The target is a four helix bundle protein from Gemmatimonadota.

Target sequence: MLPPVAPYERLAAWRLSYRLVLGVYDATDDFPKHELYGLTSQARRAAFSVVANIAEGSAKRGGPEFRRYLDVALGSITELEVALLLARDRRYLTVESWTALERLRNHAGAVLWRLYQAISRHGHQKP

Starting nanobody, numbered sequentially along the chain: EVQLLESGGGLVQPGGSLRLSCAASGRTYIITGMGWFRQAPGKGREFVATIRWVTGKTYYGDSVKGRFTISRDNSKNTAYLQMNSLRAEDTAVYYCAALAGPRTRSTSESDFDYWGQGTQVTVSS

Here is the predicted structure of the unmutated complex.
């Protein structure tokens, strides 16, 4: 049998955000080495914050606490947007690579927002 | 765990074209890249093409550059290999492979974590 799946892995918002953080790591591997502790680190941290906050919030009791973590994740989506935009303008990302990452970030953000709204509307348990 | 299912192989005349598909299922969100290898009778597996999953960057083996194109559809978790101007030496079993984890575009079969069962491509007059 397959190993147990963590509860947050059932959330589409988490799965898209996990793909997003993997994509950010992959893309930032090509950044100049002088950015390792600069833009590379900042982009990776923002992307990780999204996926980590969704997971942590899903483990809390009650909708209001979950929503607080989702709020942080939503902010991190925007922080990542700025990091990726700067990476494009510094030419660390091609327009094509930037577009692909932005599409994924926007999709993850949209699904995250819908999760946030669903928790607000129903105020209930989530797996 | 990720499962890969190839389709699209078959018999084709020299100069012809085929399109292979590889559909991923399971924990597809861990995939960072997909690619194709091939194995002709009595030979080891040869790197054909790979694509970085999110960014779409591609890399090709020297023997197929200009003739083969790898692509993907993120919404269907599927990679495609368009094979044009086929030659007899392209005859092989074609295997889909997937990279999982934070990185690496790779041309080495030992770096790929998941494999399909293969689909036969035969180029014959």
């Amino acid at each position: 049998m397959l190993p147990p799946v963590a509860p947050y892995e059932r959330l589409a918002a988490w799965r898209l955000s996990y793909r997003l953080v993997l994509g950010v790591y992959d893309a930032t591997d090509d950044f100049p080495k002088h950015e390792l502790y600069g833009l590379t680190s900042q982009a990776r941290r923002a992307a990780f914050s999204v996926v980590a906050n969704i997971a942590e919030g899903s483990a809390k009791r009650g909708g209001p606490e979950f929503r607080r973590y989702l709020d942080v994740a939503l902010g991190s989506i925007t922080e990542l947007e700025v990091a990726l935009l700067l990476a494009r303008d510094r030419r660390y990302l091609t327009v094509e690579s930037w577009t692909a990452l932005e599409r994924l970030r926007n999709h993850a953000g949209a699904v995250l927002w819908r999760l946030y709204q669903a928790i607000s509307r129903h105020g209930h348990q989530k797996p | 765990e990720v499962q890969l299912l190839e389709s699209g192989g078959g018999l084709v005349q020299p100069g012809g074209s085929l399109r292979l598909s590889c559909a991923a299922s399971g924990r597809t969100y861990i995939i960072t890249g997909m690619g194709w290898f091939r194995q002709a009778p009595g030979k080891g597996r040869e790197f054909v093409a790979t694509i970085r999953w999110v960014t779409g960057k591609t890399y090709y083996g020297d023997s197929v550059k200009g003739r083969f194109t790898i692509s993907r559809d993120n919404s269907k978790n599927t990679a495609y290999l368009q094979m044009n101007s086929l030659r007899a030496e392209d005859t092989a079993v074609y295997y889909c492979a997937a990279l999982a984890g934070p990185r690496t575009r790779s041309t080495s079969e030992s770096d790929f974590d998941y494999w399909g069962q293969g689909t036969q491509v035969t180029v014959s007059s």

All structures and binding effects described here are computed predictions, not experimental measurements.

## Trial 1: R52M

R52, in the binder's CDR2 loop, rests against target D26 and forms salt bridges with D26 and D30. For R52M, the model expects binding to rise, and the variant becomes the incumbent, the best design so far.

M52 gives up both bridges but still lies against D26, while binder P102 gains contact with target L22. Flexible packing may matter more here than charge, since exposed salt bridges compete with water.

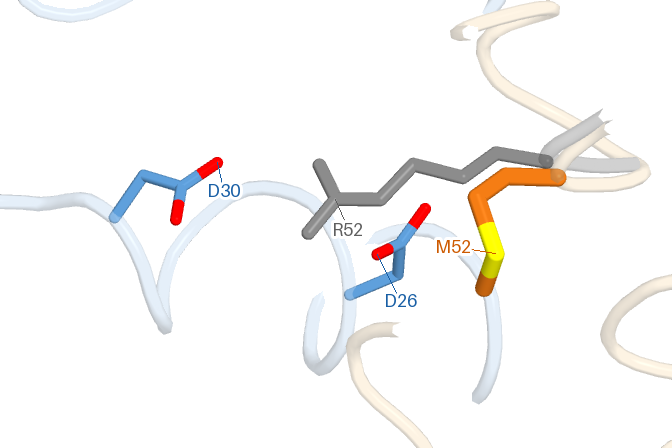
R52M beside target D26 and D30, with the old side chain in gray, the new one in orange and target residues in blue. These views use one predicted model apiece and draw its polar contacts as dashes; the text follows the consensus of the predictions, so the two can differ.

## Trial 2: T32V+W53L

T32 in CDR1 touches target L22, and W53 in CDR2 grazes target R19. If T32V+W53L is introduced, binding is predicted to stay about the same, so the incumbent stands.

V32 still meets L22, while L53 has no stable partner. Binder T55 shifts from target S97 to A27, and binder T28 loses its hydrogen bond to R19. The large tryptophan ring appears dispensable.

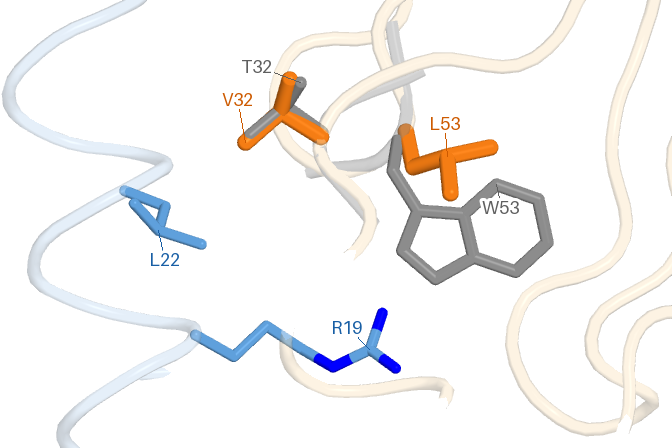
T32V+W53L with target R19 and L22.

## Trial 3: V54T

V54 in CDR2 nestles against target G23, L101 and L104. In the computational screen, V54T is predicted to weaken binding sharply, and it is dropped.

The model can no longer place the binder reliably. Threonine is about the size of valine but swaps a methyl for a hydroxyl, so the likely cost is burying a polar group in a greasy patch.

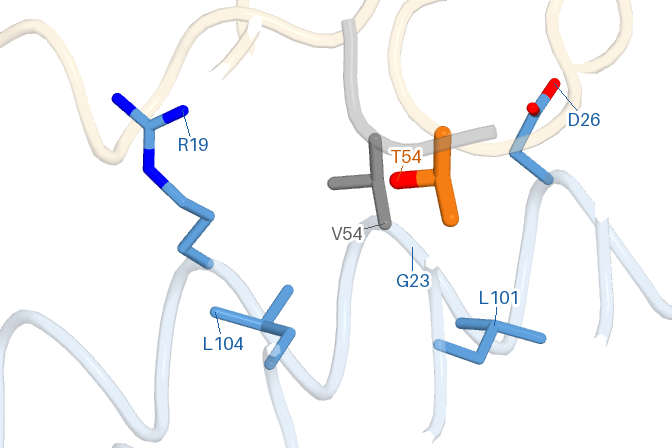
V54T among target R19, G23, D26, L101 and L104.

## Trial 4: T55V+G101A

T55 in CDR2 hydrogen-bonds to target D26 and touches S97, while G101 in CDR3 skims target L22. The T55V+G101A change decreases predicted affinity and is not kept.

V55 contacts target S97 and L101 but cannot make the hydrogen bond, and binder P102 leaves L22. The missing hydroxyl or a less flexible CDR3 could be responsible.

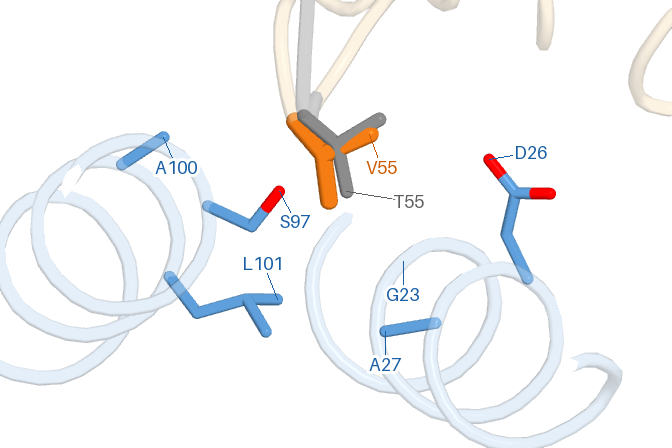
T55V with nearby target residues, including D26, S97 and L101.

## Trial 5: R103M+T104L

In CDR3, R103 has no lasting target contact, and T104 leans on target D29. With R103M+T104L, the binder's computed affinity falls steeply, and the incumbent stays.

M103 finds no partner, and L104 lies against target D26 and D29. Binder T55 and P102 lose their contacts with target S97 and L22, respectively. Removing a positive charge while adding hydrophobic groups plausibly suits this acidic surface poorly.

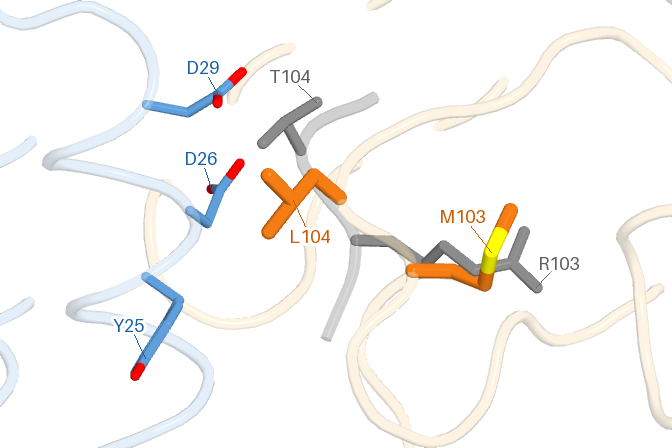
R103M+T104L near target Y25, D26 and D29.

## Trial 6: I31Q+M52Y

I31 in CDR1 only brushes target L22, and binder M52 sits against target D26. The model suggests that I31Q+M52Y leaves affinity lower than before, so neither substitution is kept.

Both new residues retain the old contacts, but binder T28 loses its hydrogen bond to target R19. A rigid ring at 52 or a polar group at 31 may unsettle the loops.

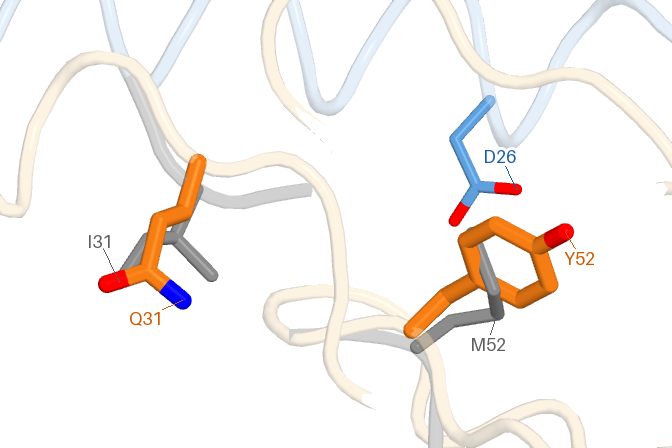
I31Q+M52Y with target D26.

## Trial 7: I31L+T104R

Binder I31 sits at the fringe of target L22, and binder T104 contacts target D29. For I31L+T104R, the model expects binding to rise, making this the new incumbent.

L31 and R104 only graze those same partners, while binder T55 adds contact with target A27. Arginine may complement the nearby acidic residues, but the contacts do not show which substitution helps.

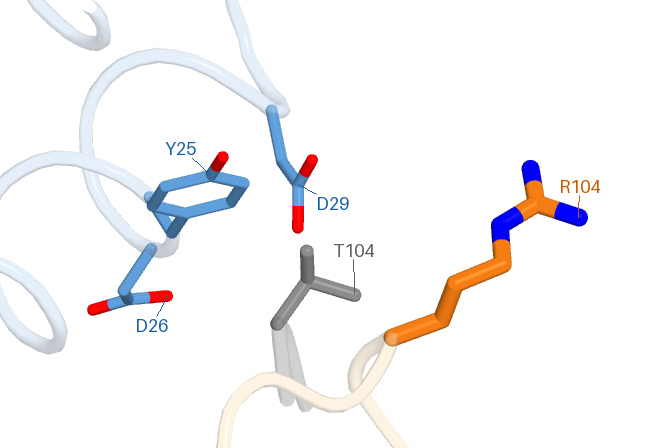
T104R near target Y25, D26 and D29.

## Trial 8: S108K+E109P

Neither S108 nor E109, both in CDR3, makes sustained contact with the target. If S108K+E109P is introduced, binding is predicted to improve, and both substitutions carry forward.

The new residues also stay off the target. Binder K57 takes over from R105 in a salt bridge to target D26, and binder T32 eases away from target L22. The benefit is probably indirect, perhaps from a stiffer loop or a more positive binder facing an acidic patch.

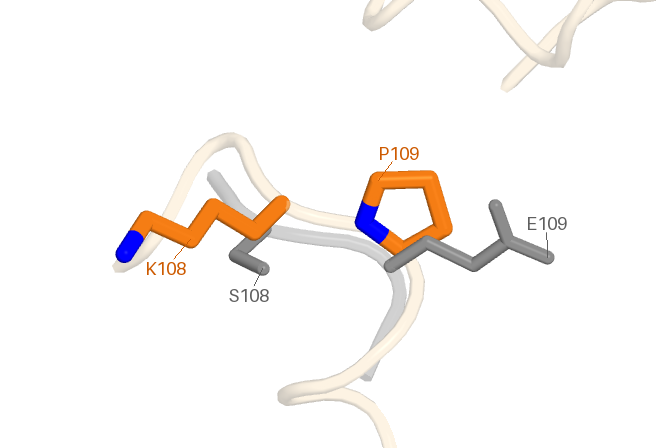
S108K+E109P, with no target residue close enough to draw.

## Trial 9: R103K+R104T

In the incumbent, R103 remains unengaged, while R104 now lies against target D29 and forms a salt bridge with it. In the screen, R103K+R104T is predicted to leave binding essentially unchanged, so both arginines stay.

K103 has no stable contact, and T104 hardly reaches D29. That salt bridge therefore seems to contribute little.

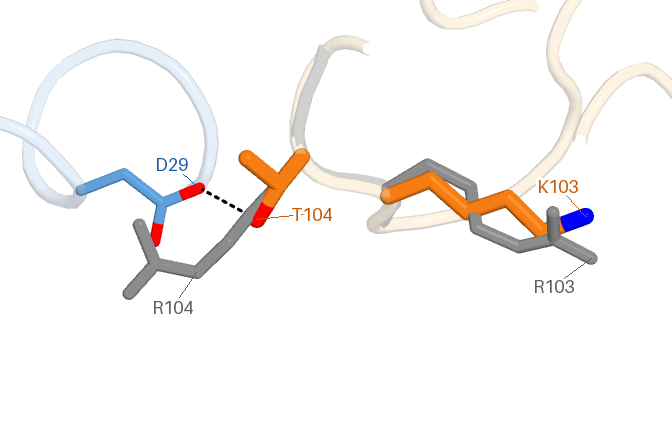
R103K+R104T with target D29.

## Trial 10: R105P

R105 in CDR3 has no consistent target partner in the incumbent. The R105P change does not appreciably alter predicted affinity and is not adopted.

Proline likewise stays clear of the target, while binder T55 settles against target D26. Position 105 appears to tolerate losing both charge and flexibility.

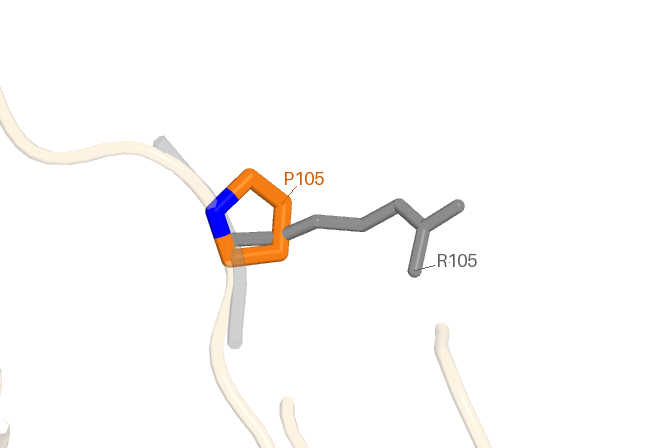
R105P, with no target residue near enough to show.

## Trial 11: Y29P+Y59F

Y29 in CDR1 hydrogen-bonds to target E9 and fits against E9, W14, R15 and R19. Y59 in CDR2 just brushes target D30. With Y29P+Y59F, computed affinity falls dramatically, and the pair is discarded.

No dependable bound arrangement emerges. Given the tyrosine's many contacts, proline at 29 is the likelier cause, although this trial does not isolate it.

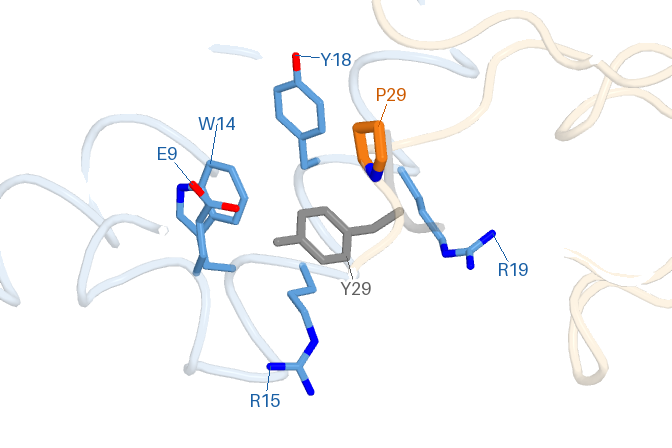
Y29P laid onto the earlier design's pose, with target E9, W14, R15, Y18 and R19.

## Trial 12: T55R+R104K

Binder T55 hydrogen-bonds to target D26 and touches A27 and S97, while binder R104 pairs with target D29. The model suggests that T55R+R104K leaves affinity far lower than before. The incumbent remains.

R55 forms salt bridges with target D26 and D30, but binder K57 loses its salt bridge and hydrogen bond to D26. K104 touches D29 without bridging to it. The long arginine may simply displace a well-placed neighbor.

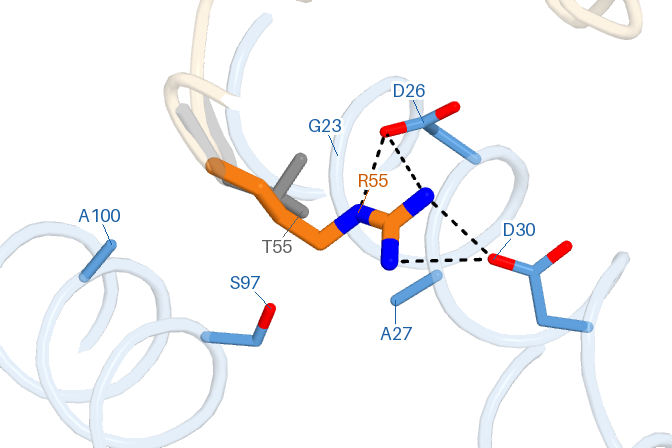
T55R with surrounding target residues, including D26, A27, D30 and S97.

## Trial 13: Y29Q+V54A

Binder Y29 occupies the target site around E9 and W14, and binder V54 meets target G23 and L104. For Y29Q+V54A, the model expects binding to fall severely, so the variant is set aside.

The binder's placement becomes uncertain. Losing the aromatic ring and shrinking the valine probably loosens two anchors at once, though their shares cannot be separated.

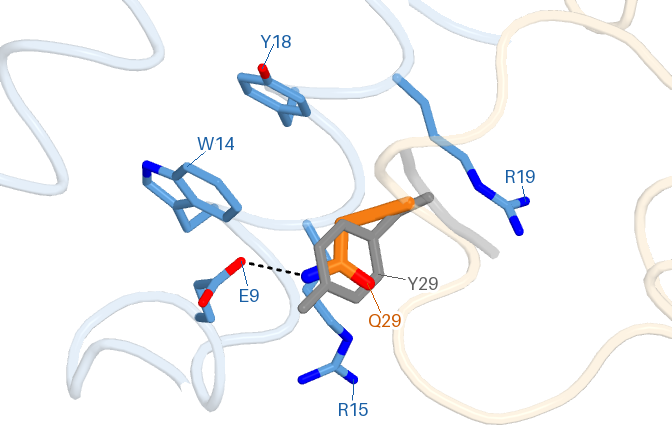
Y29Q among target E9, W14, R15, Y18 and R19.

## Trial 14: Y29S

Here binder Y29, which spans target E9, W14, R15 and R19, changes alone. If Y29S is introduced, binding is predicted to weaken greatly, and tyrosine is retained.

S29 only skims target Y18, R19 and L22. The hydrogen bond to E9 disappears, as do the bonds from binder T28 and K57 to target R19 and D26, respectively. Serine keeps a hydroxyl but apparently lacks the reach and surface that the ring provides.

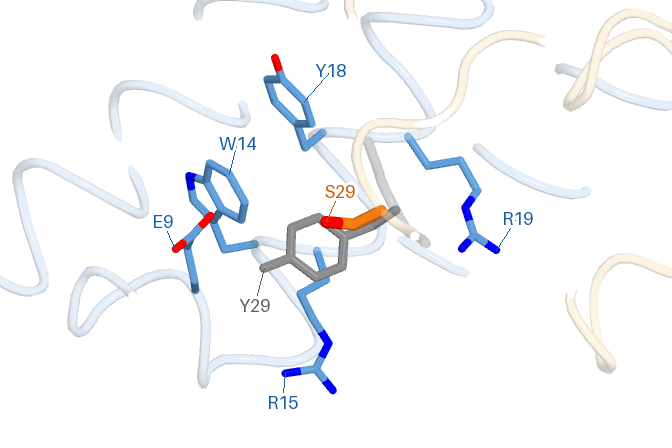
Y29S among target E9, W14, R15, Y18 and R19.

## Trial 15: I30V+T55I

I30 in CDR1 rests on target Y18, while binder T55 contacts target D26, A27 and S97. In the screen, I30V+T55I is predicted to leave binding about the same, and the incumbent holds.

V30 still meets Y18. I55 gives up the hydrogen bond to D26 and lies against target S97 and L101, while binder R105 replaces K57 in bonding to D26. The threonine hydroxyl looks replaceable, perhaps because these new contacts compensate.

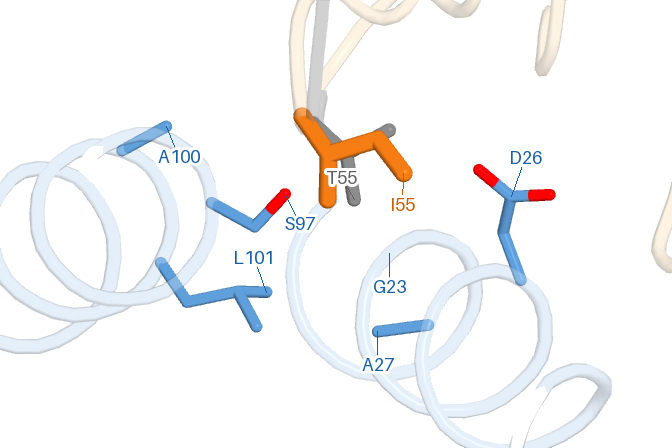
T55I with nearby target residues, including D26, S97 and L101.

## Trial 16: I30V+G101E

Binder I30 contacts target Y18, and binder G101 lightly touches target L22. The I30V+G101E change greatly decreases predicted affinity and is rejected.

V30 keeps its contact, but E101 finds no stable partner, and binder T55 and K57 lose hydrogen bonds to target D26. Since I30V is tolerated in trial 15, suspicion falls on glutamate, which adds bulk and negative charge where glycine has neither.

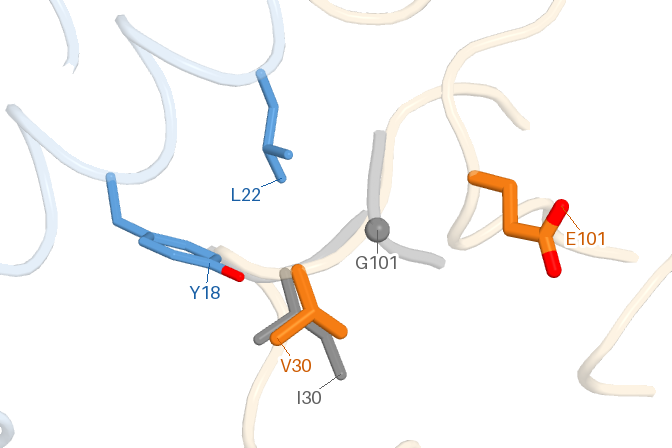
I30V+G101E with target Y18 and L22.

## Trial 17: I30G+G101D

The same binder positions change again: I30 against target Y18, and G101 at the edge of target L22. With I30G+G101D, computed affinity falls a long way, leaving the incumbent in place.

G30 merely grazes Y18 and L22, D101 has no lasting contact, and binder Y29 slips from target R19 toward Y18. Lost hydrophobic packing at 30 and an acid at 101 could both contribute.

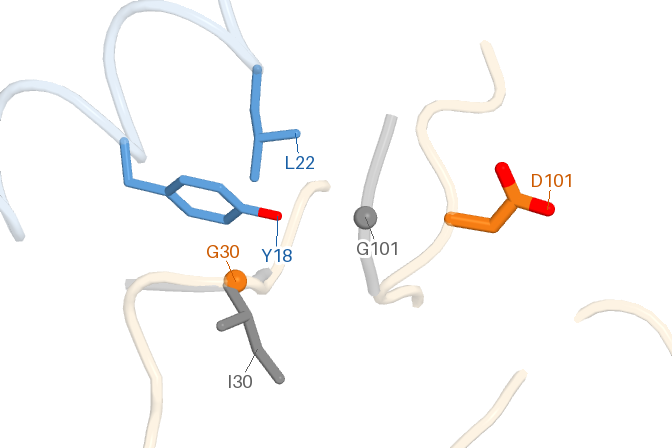
I30G+G101D with target Y18 and L22.

## Trial 18: T32S+W53L

In the incumbent, T32 and W53 make only glancing contact with target L22 and R19, respectively. The model suggests that T32S+W53L leaves affinity higher than before, and the pair is kept.

S32 settles against L22, and L53 still grazes R19, although binder T28 and N77 lose their hydrogen bonds to it. W53L brings no predicted gain alongside valine in trial 2, hinting that the smaller serine fits better. The backgrounds differ, however, so the credit remains uncertain.

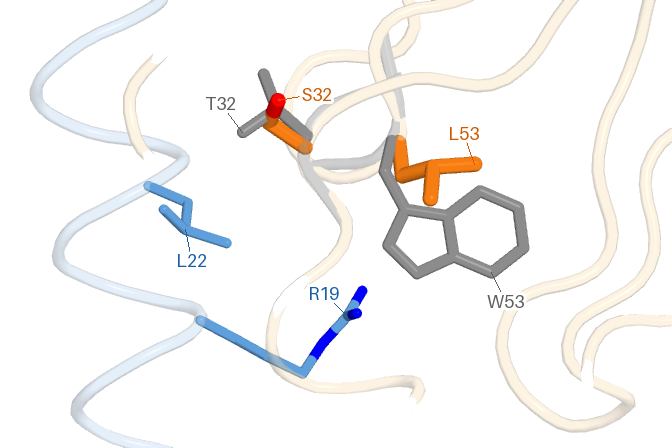
T32S+W53L with target R19 and L22.

## What this target wants

The best design carries I31L+T32S+R52M+W53L+T104R+S108K+E109P. It is predicted to bind far better than the starting nanobody, with a confidently modelled interface.

Final sequence: EVQLLESGGGLVQPGGSLRLSCAASGRTYILSGMGWFRQAPGKGREFVATIMLVTGKTYYGDSVKGRFTISRDNSKNTAYLQMNSLRAEDTAVYYCAALAGPRRRSTKPSDFDYWGQGTQVTVSS

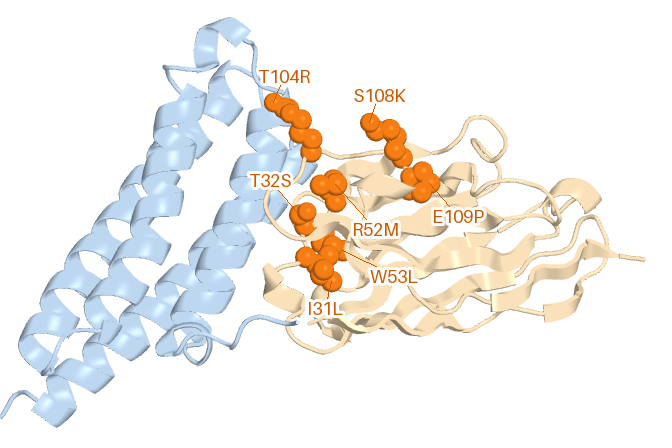
The final complex, with the target in pale blue, the binder in pale orange and side chains that differ from the start as orange spheres.

The predictions favor two anchors on the binder. One is tyrosine at 29, hydrogen-bonded to target E9 and lying against W14, R15 and R19. The other is nonpolar valine at 54, against target G23 and L104. Between them, the model favors isoleucine or valine at 30 for target Y18, and possibly a small residue at 32 for target L22.

Along the target's acidic D26, D29 and D30, the predictions favor flexible methionine at binder position 52, threonine or perhaps isoleucine at 55, and room for K57 to form salt bridges. They also favor a positively charged CDR3 that keeps G101 and includes the K108 and P109 pair, though neither R104 nor R105 looks essential.

The clearest things to avoid are shrinking binder Y29 and making V54 polar. Paired substitutions also argue against acids at 101, arginine at 55, and hydrophobic residues at 103 and 104 together. In these predictions, preserving the packing of the anchors matters more than adding salt bridges.